# Editing a minibinder against a HicB-like antitoxin

The target is a HicB-like antitoxin domain-containing protein from Actinomycetes.

Target sequence: MSAPVGTTGLDELLAVPYVMDVQAVQRDDGDWVCRVSYDELPGCVAEGRTPFDALTRLERRRVEILTDLHRAGTPPPPPRAPLRI

Starting binder, 68 residues: GKYRASIRISMKRKGKKPLNIPPSDVSEVFKEAKTVKEFAERMYDLAVEIAENFGYEIVDYEITVKKR

A model of the two together, with the target as the first chain:
Amino acid sequence: MSAPVGTTGLDELLAVPYVMDVQAVQRDDGDWVCRVSYDELPGCVAEGRTPFDALTRLERRRVEILTDLHRAGTPPPPPRAPLRI
Amino acid sequence: GKYRASIRISMKRKGKKPLNIPPSDVSEVFKEAKTVKEFAERMYDLAVEIAENFGYEIVDYEITVKKR
């Protein structure tokens, strides 16, 4: 196997433009939380009280998942089409 | 009777840059909203804040508001 294992291939994976799902859910106590996910990447989900916290956690998870796919030689899921044009 | 507001966003990454913007509390975003229309407007404001904080560009979006 001579496939590159450097960051160049991983950089291409990290650039894939997945569609983000953002949910704001009001809890029973009246407070809100932000839940963010990339539906194309199973398990790529995060929550936070601020969008910054939620997205920081989501980005970390996305990088972890894509890195694992890269190491395994597994092609990533294709991104969904834009929601509308 | 609580609410759920969702937005599905197609965004492009404009480039990676560190953002030094104070975080917004999600509860502050939805403060004083009372109608489905107001919740939808606040959900869009949240999406804009997300895009600005992380250097994203919103390409398309879809908003849903439900009472739970």

The binder's first strand pairs with a target strand through backbone hydrogen bonds to Met20, Val22, Ala24 and Gln26. Its first helix lies against target Trp32 and its neighbors, while its second covers target Val22, Pro51, Phe52 and Leu55. All structures and binding outcomes here come from computation, not experiment.

Each design edits the baseline, the best binder so far.

## 1. A5P+R8K+F54M

On the first strand, Ala5 pairs with target Ala24, and Arg8 touches target Leu83 near the like-charged Arg80. On the second helix, Phe54 contacts target Phe52 and Leu55.

For predicted binding, the combination is highly beneficial and becomes the baseline. Pro5 keeps the pairing and packs against target Ala24 and Trp32, Lys8 forms salt bridges with target Asp21 and Asp39, and Met54 meets target Met20 and Leu55. Packing and charge pairing may both contribute.

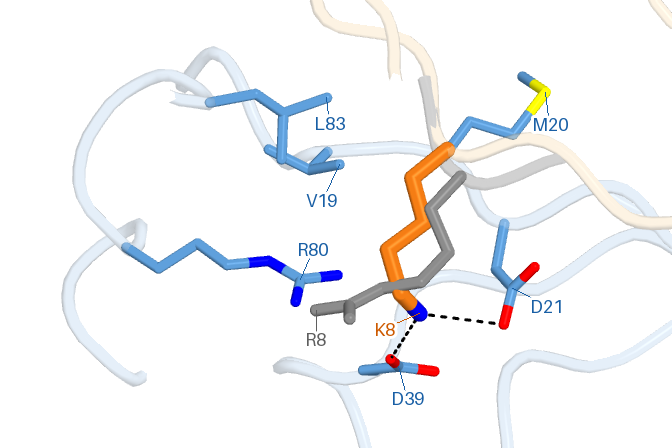
R8K, with the old side chain gray, the new one orange, and target residues including Asp21, Asp39 and Arg80 blue. Here and below, any dashes link polar atoms that lie close in one sampled model; the text counts only contacts that most of the models share.

## 2. R13M+S27F+L46V

Binder Arg13 has no stable contact, first-helix Ser27 hydrogen-bonds to the backbone of target Trp32, and second-helix Leu46 touches target Pro51.

Predicted affinity is much lower than the baseline's. No reliable binding arrangement emerges, leaving the cause unresolved.

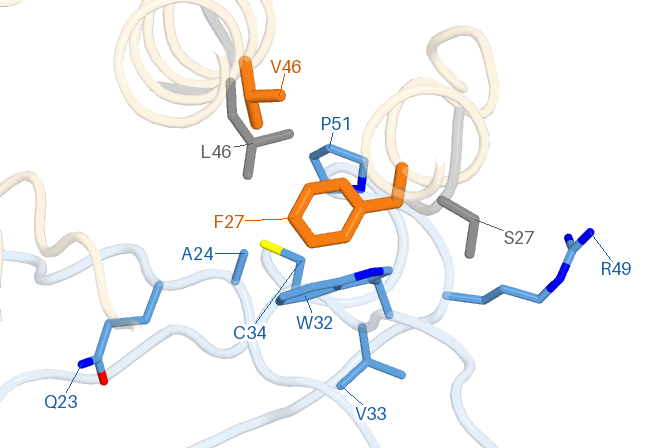
S27F and L46V, with target Trp32, Arg49 and Pro51.

## 3. I7T

First-strand Ile7 pairs with and packs against target Val22.

Per the model, I7T probably impairs recognition severely. Thr7 only grazes the target, and the strand slips so that binder Ile9 pairs with target Val22. A smaller, polar side chain likely anchors this alignment poorly.

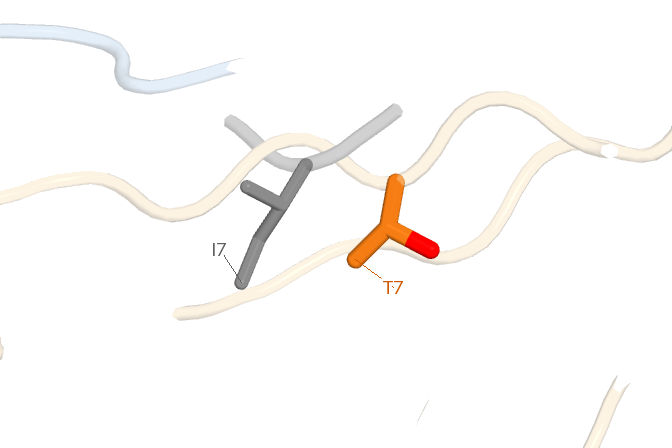
I7T, with the old binder superimposed on the new pose and no target residue close enough to draw.

## 4. K2L+S6D+M54E

Binder Lys2 grazes target Gln26, Ser6 touches target Gln23, and Met54 contacts target Met20 and Leu55.

For modelled binding, these edits are strongly detrimental. Leu2 has no steady partner, Asp6 hydrogen-bonds to target Gln23, and Glu54 retains target Leu55, but the strand slips as in design 3. A charge beside hydrophobic residues may be partly responsible.

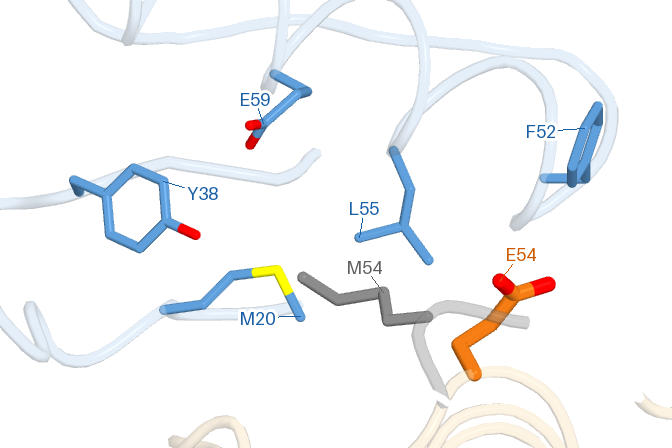
M54E, with target Met20, Leu55 and Glu59.

## 5. F30Y

First-helix Phe30 rests against target Ala24 and Trp32.

Computed affinity falls far below the baseline's, and the binder cannot be placed reliably. The added hydroxyl may be too bulky or polar for this hydrophobic spot.

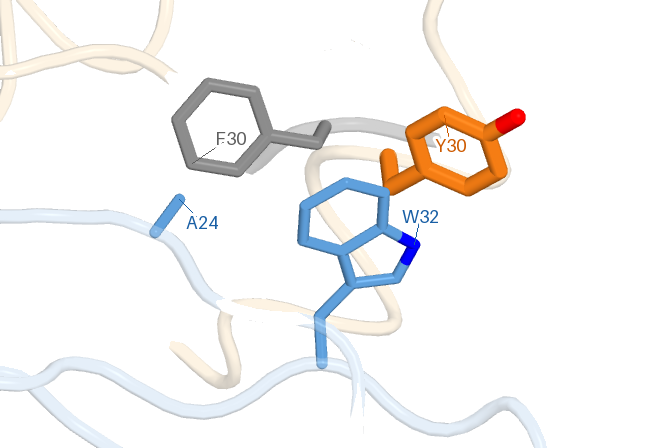
F30Y, with target Ala24 and Trp32.

## 6. S27V+F39V+E62T

Binder Ser27 and second-helix Phe39 both engage target Trp32, while second-strand Glu62 brushes target Leu83.

The model suggests these edits impair recognition. Val27 moves to target Thr50, Val39 retains target Trp32, and Thr62 has no stable contact. The strand slips the opposite way, pairing binder Ile7 with target Ala24. Losing the serine's hydrogen bond may contribute.

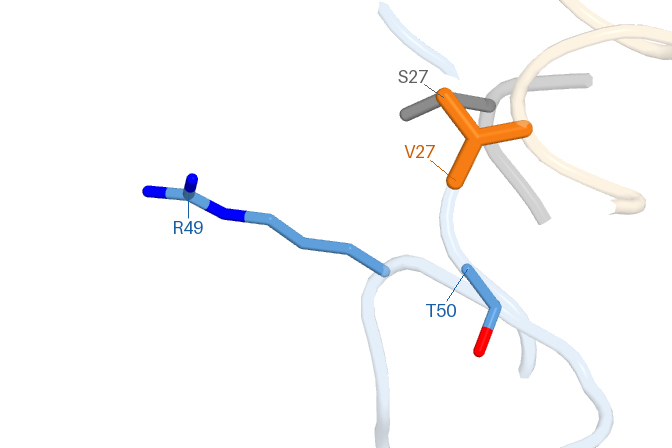
S27V near target Arg49 and Thr50, with the old binder superimposed on the new pose.

## 7. M11R+Y61L+E62S

First-strand Met11 packs against target Met20. Binder Tyr61 and Glu62 lightly touch the target loop around Leu83.

The predicted effect on binding is very detrimental. Arg11 hydrogen-bonds to the backbone of target Leu14 but approaches target Arg62, and the other new residues lack steady contacts. Repulsion and lost packing are plausible causes.

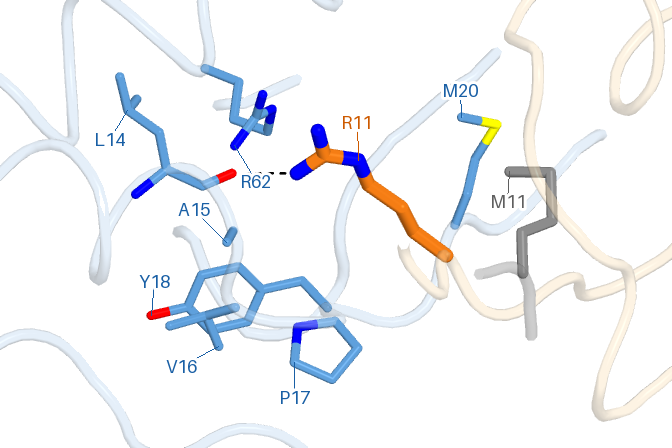
M11R, with target Leu14, Met20 and Arg62.

## 8. I9F

First-strand Ile9 pairs with target Met20 and touches target Val22.

Expected affinity is lower than the baseline's. Phe9 keeps the pairing and packs against both residues, so the contacts do not explain the decline.

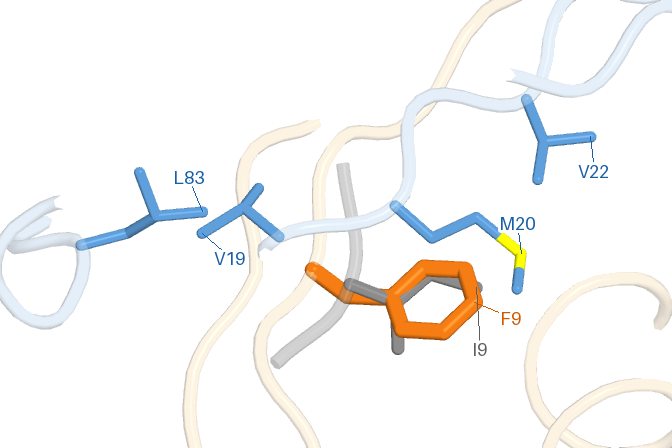
I9F, with target Met20 and Val22.

## 9. V26F

First-helix Val26 nestles among target Trp32, Val33, Cys34, Arg49 and Thr50, sharing a backbone hydrogen bond with Arg49.

Per the model, V26F probably weakens recognition greatly. Phe26 reaches target Ala24 and Pro51 but leaves Arg49 and Thr50, and binder Pro5 loses its pairing and packing. The ring appears too large for the site.

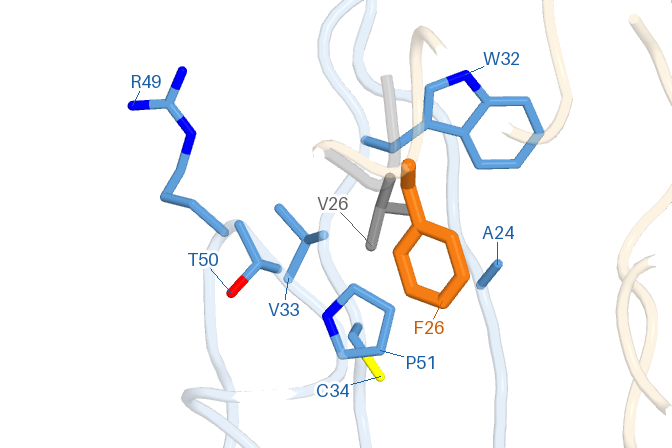
V26F, with target Trp32, Cys34, Arg49 and Pro51.

## 10. S6K+S10M+S27Y

Binder Ser6 touches target Gln23, Ser10 grazes target Val19 and Leu83, and Ser27 hydrogen-bonds to target Trp32.

For computed binding, the set is highly detrimental. Lys6 forms a salt bridge with target Asp21, Met10 meets target Val19, Arg80 and Ala81, and Tyr27 leans on target Trp32. These gains may not offset the lost Ser27 hydrogen bond and the lost packing of binder Val26 against target Arg49.

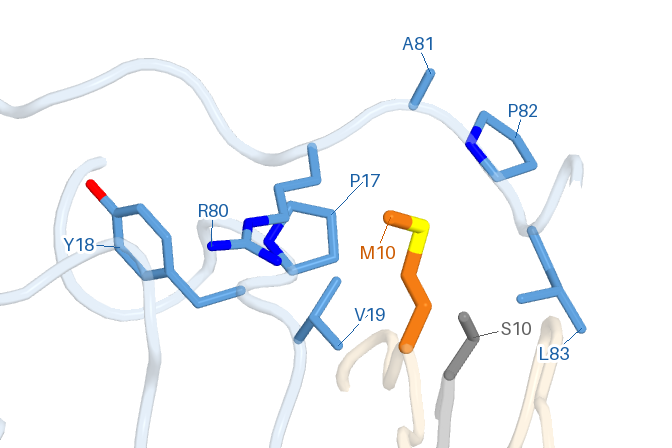
S10M, with target Val19, Arg80 and Ala81.

## 11. D25E+L46K+I50F

In a binder loop, Asp25 forms a salt bridge with target Arg49. Second-helix Leu46 and Ile50 share target Pro51, and Ile50 also contacts target Met20, Val22 and Leu55.

Predicted affinity is far lower, with no dependable pose. Added charge and bulk may disrupt this hydrophobic patch.

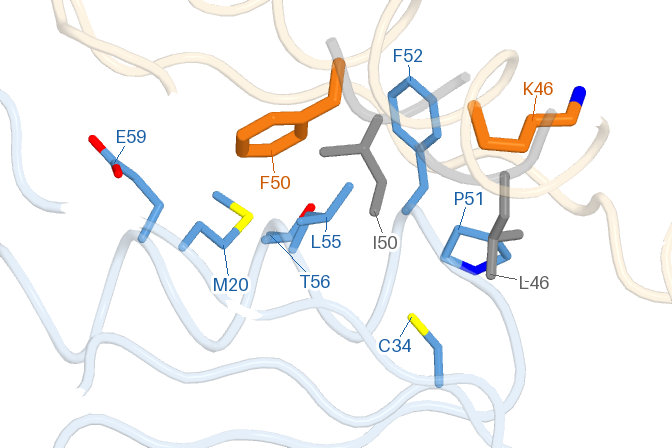
I50F and L46K, with target Met20, Pro51 and Leu55.

## 12. F30M

Binder Phe30 contacts target Ala24 and Trp32.

Per the model, F30M probably enhances recognition, and it joins the baseline. Met30 keeps both contacts. Binder Met43 gains packing against target Ala24 as Pro5 loses it, and binder Lys2 gains a salt bridge with target Asp28. A flexible, nonpolar chain may fit here better than either aromatic ring.

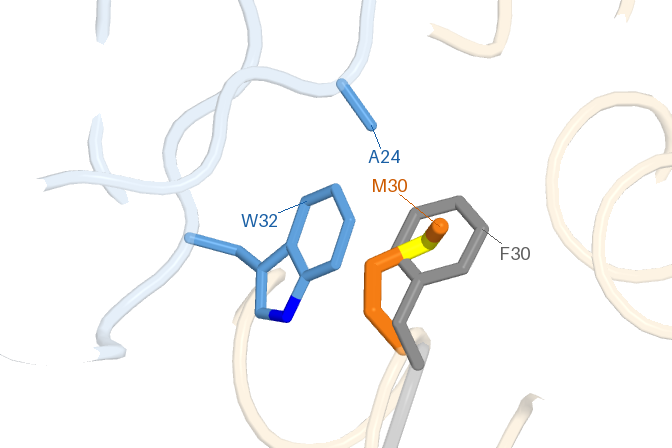
F30M, with target Ala24 and Trp32.

## 13. I9M

Binder Ile9 now both pairs with and packs against target Met20.

For predicted binding, I9M is neutral and is not retained. Met9 preserves both interactions, suggesting that a flexible hydrophobic chain substitutes more readily than phenylalanine's rigid ring.

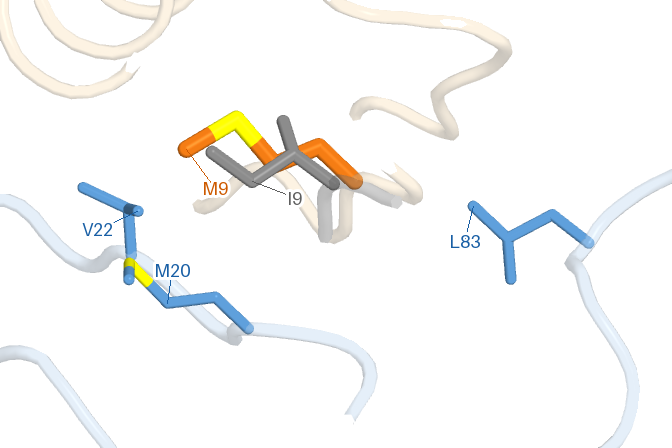
I9M, with target Met20, Val22 and Leu83.

## 14. I9R

This edit also replaces binder Ile9, the partner of target Met20.

Modelled affinity drops sharply, and no trustworthy pose remains. Unlike methionine, arginine brings a charge, which probably suits this nonpolar contact poorly.

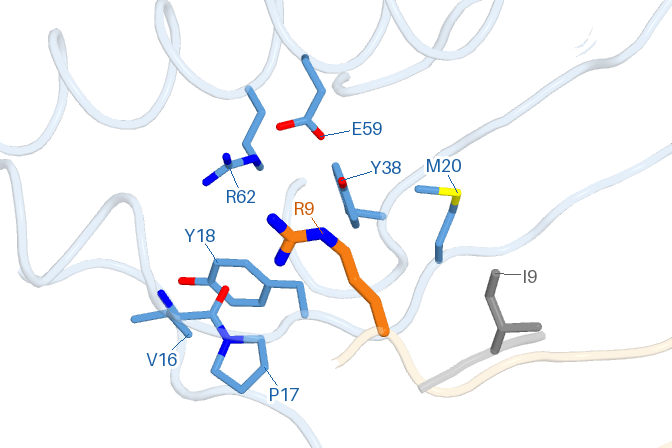
I9R superimposed on the earlier pose, with target Met20, Tyr38, Glu59 and Arg62.

## 15. I7W+D25E+N53V

Binder Ile7, Asp25 and second-helix Asn53 engage target Val22, Arg49 and Phe52, respectively.

The model indicates that recognition probably suffers greatly, and the binder's placement is uncertain. Tryptophan may crowd the paired strands, although its effect is not isolated.

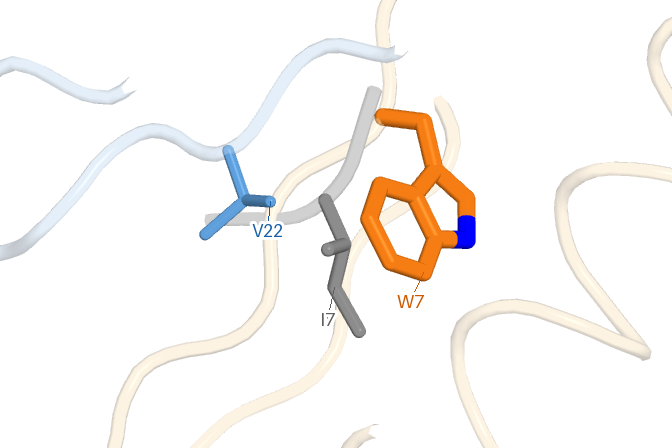
I7W superimposed on the earlier pose, with target Val22.

## 16. K2L+R4L+D25T

Binder Lys2 hydrogen-bonds to target Gln26 and pairs with the charge of target Asp28. Binder Arg4 has no steady partner, and Asp25 bridges to target Arg49.

For computed binding, the set is neutral, and the baseline stands. Both salt bridges disappear, while binder Ile9 and Ser27 gain packing against target Val22 and Trp32, respectively. The bridges seem dispensable, or the packing compensates.

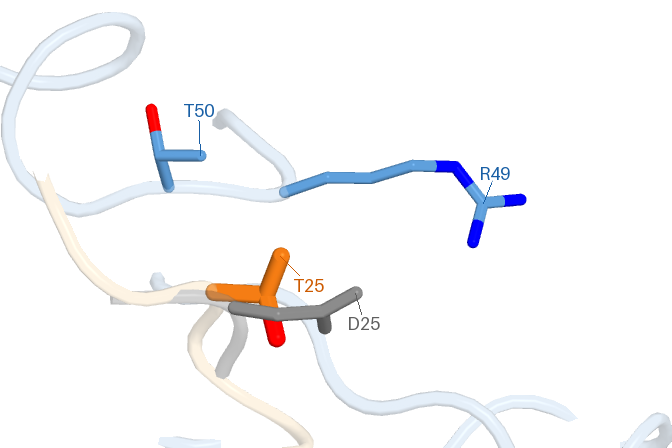
D25T, with target Arg49 and Thr50.

## 17. D60G

Second-strand Asp60 rests against target Leu83.

Predicted affinity is higher, and D60G is retained. Gly60 makes little contact, but binder Ser10 now packs against target Pro82 and Leu83 and hydrogen-bonds to the latter's backbone. Binder Lys8 leaves target Leu83, and binder Asp25 loses its salt bridge. Removing the side chain may let the target loop settle against the first strand.

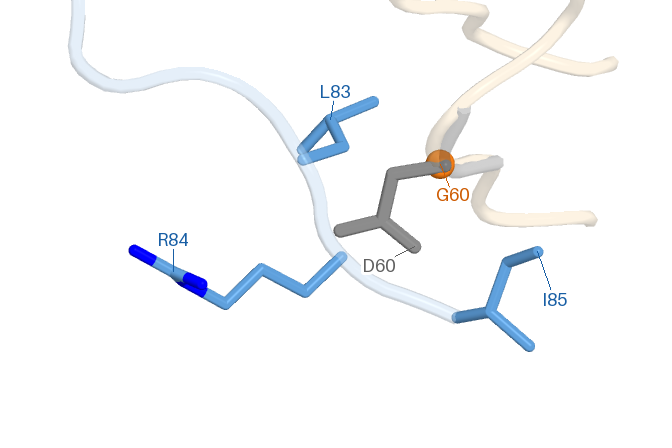
D60G, with target Leu83, Arg84 and Ile85.

## Final design and target preferences

The best design carries A5P+R8K+F30M+F54M+D60G. It is predicted to bind far better than the starting binder, with a confidently modelled interface.

Final sequence: GKYRPSIKISMKRKGKKPLNIPPSDVSEVMKEAKTVKEFAERMYDLAVEIAENMGYEIVGYEITVKKR

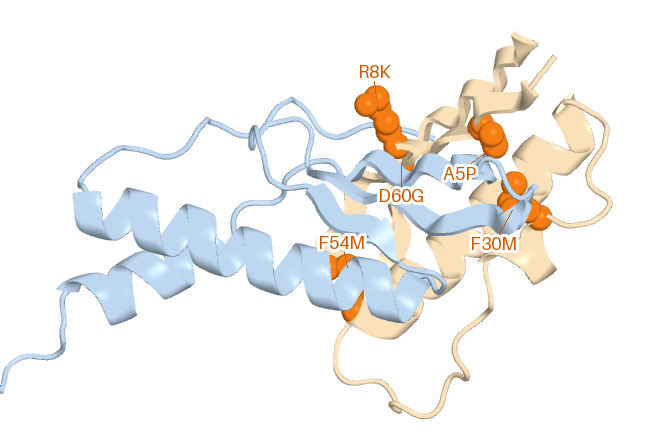
The final complex, with the target pale blue, the binder pale orange, and side chains that differ from the start as orange spheres.

The predictions favor a binder strand that pairs positions 5, 7 and 9 with target Ala24, Val22 and Met20. Isoleucine suits position 7, and isoleucine or methionine suits position 9. Binder Met11 extends the hydrophobic contact, Lys8 complements target Asp21 and Asp39, and glycine at 60 appears to help Ser10 reach the target loop. Pro5, Lys8 and Met54 are supported only as a group.

On the binder's helices, the predictions favor compact Val26, hydrogen-bonding Ser27 and flexible Met30 around target Trp32, with nonpolar Ile50 and Met54 against target Leu55.

They disfavor threonine at 7, arginine at 9, phenylalanine at 9 or 26, and tyrosine at 30. Combined edits also caution against replacing Ser27 or putting charges at 11, 46 or 54. Overall, preserving strand alignment and a close hydrophobic fit appears to matter more than adding bulk or peripheral salt bridges.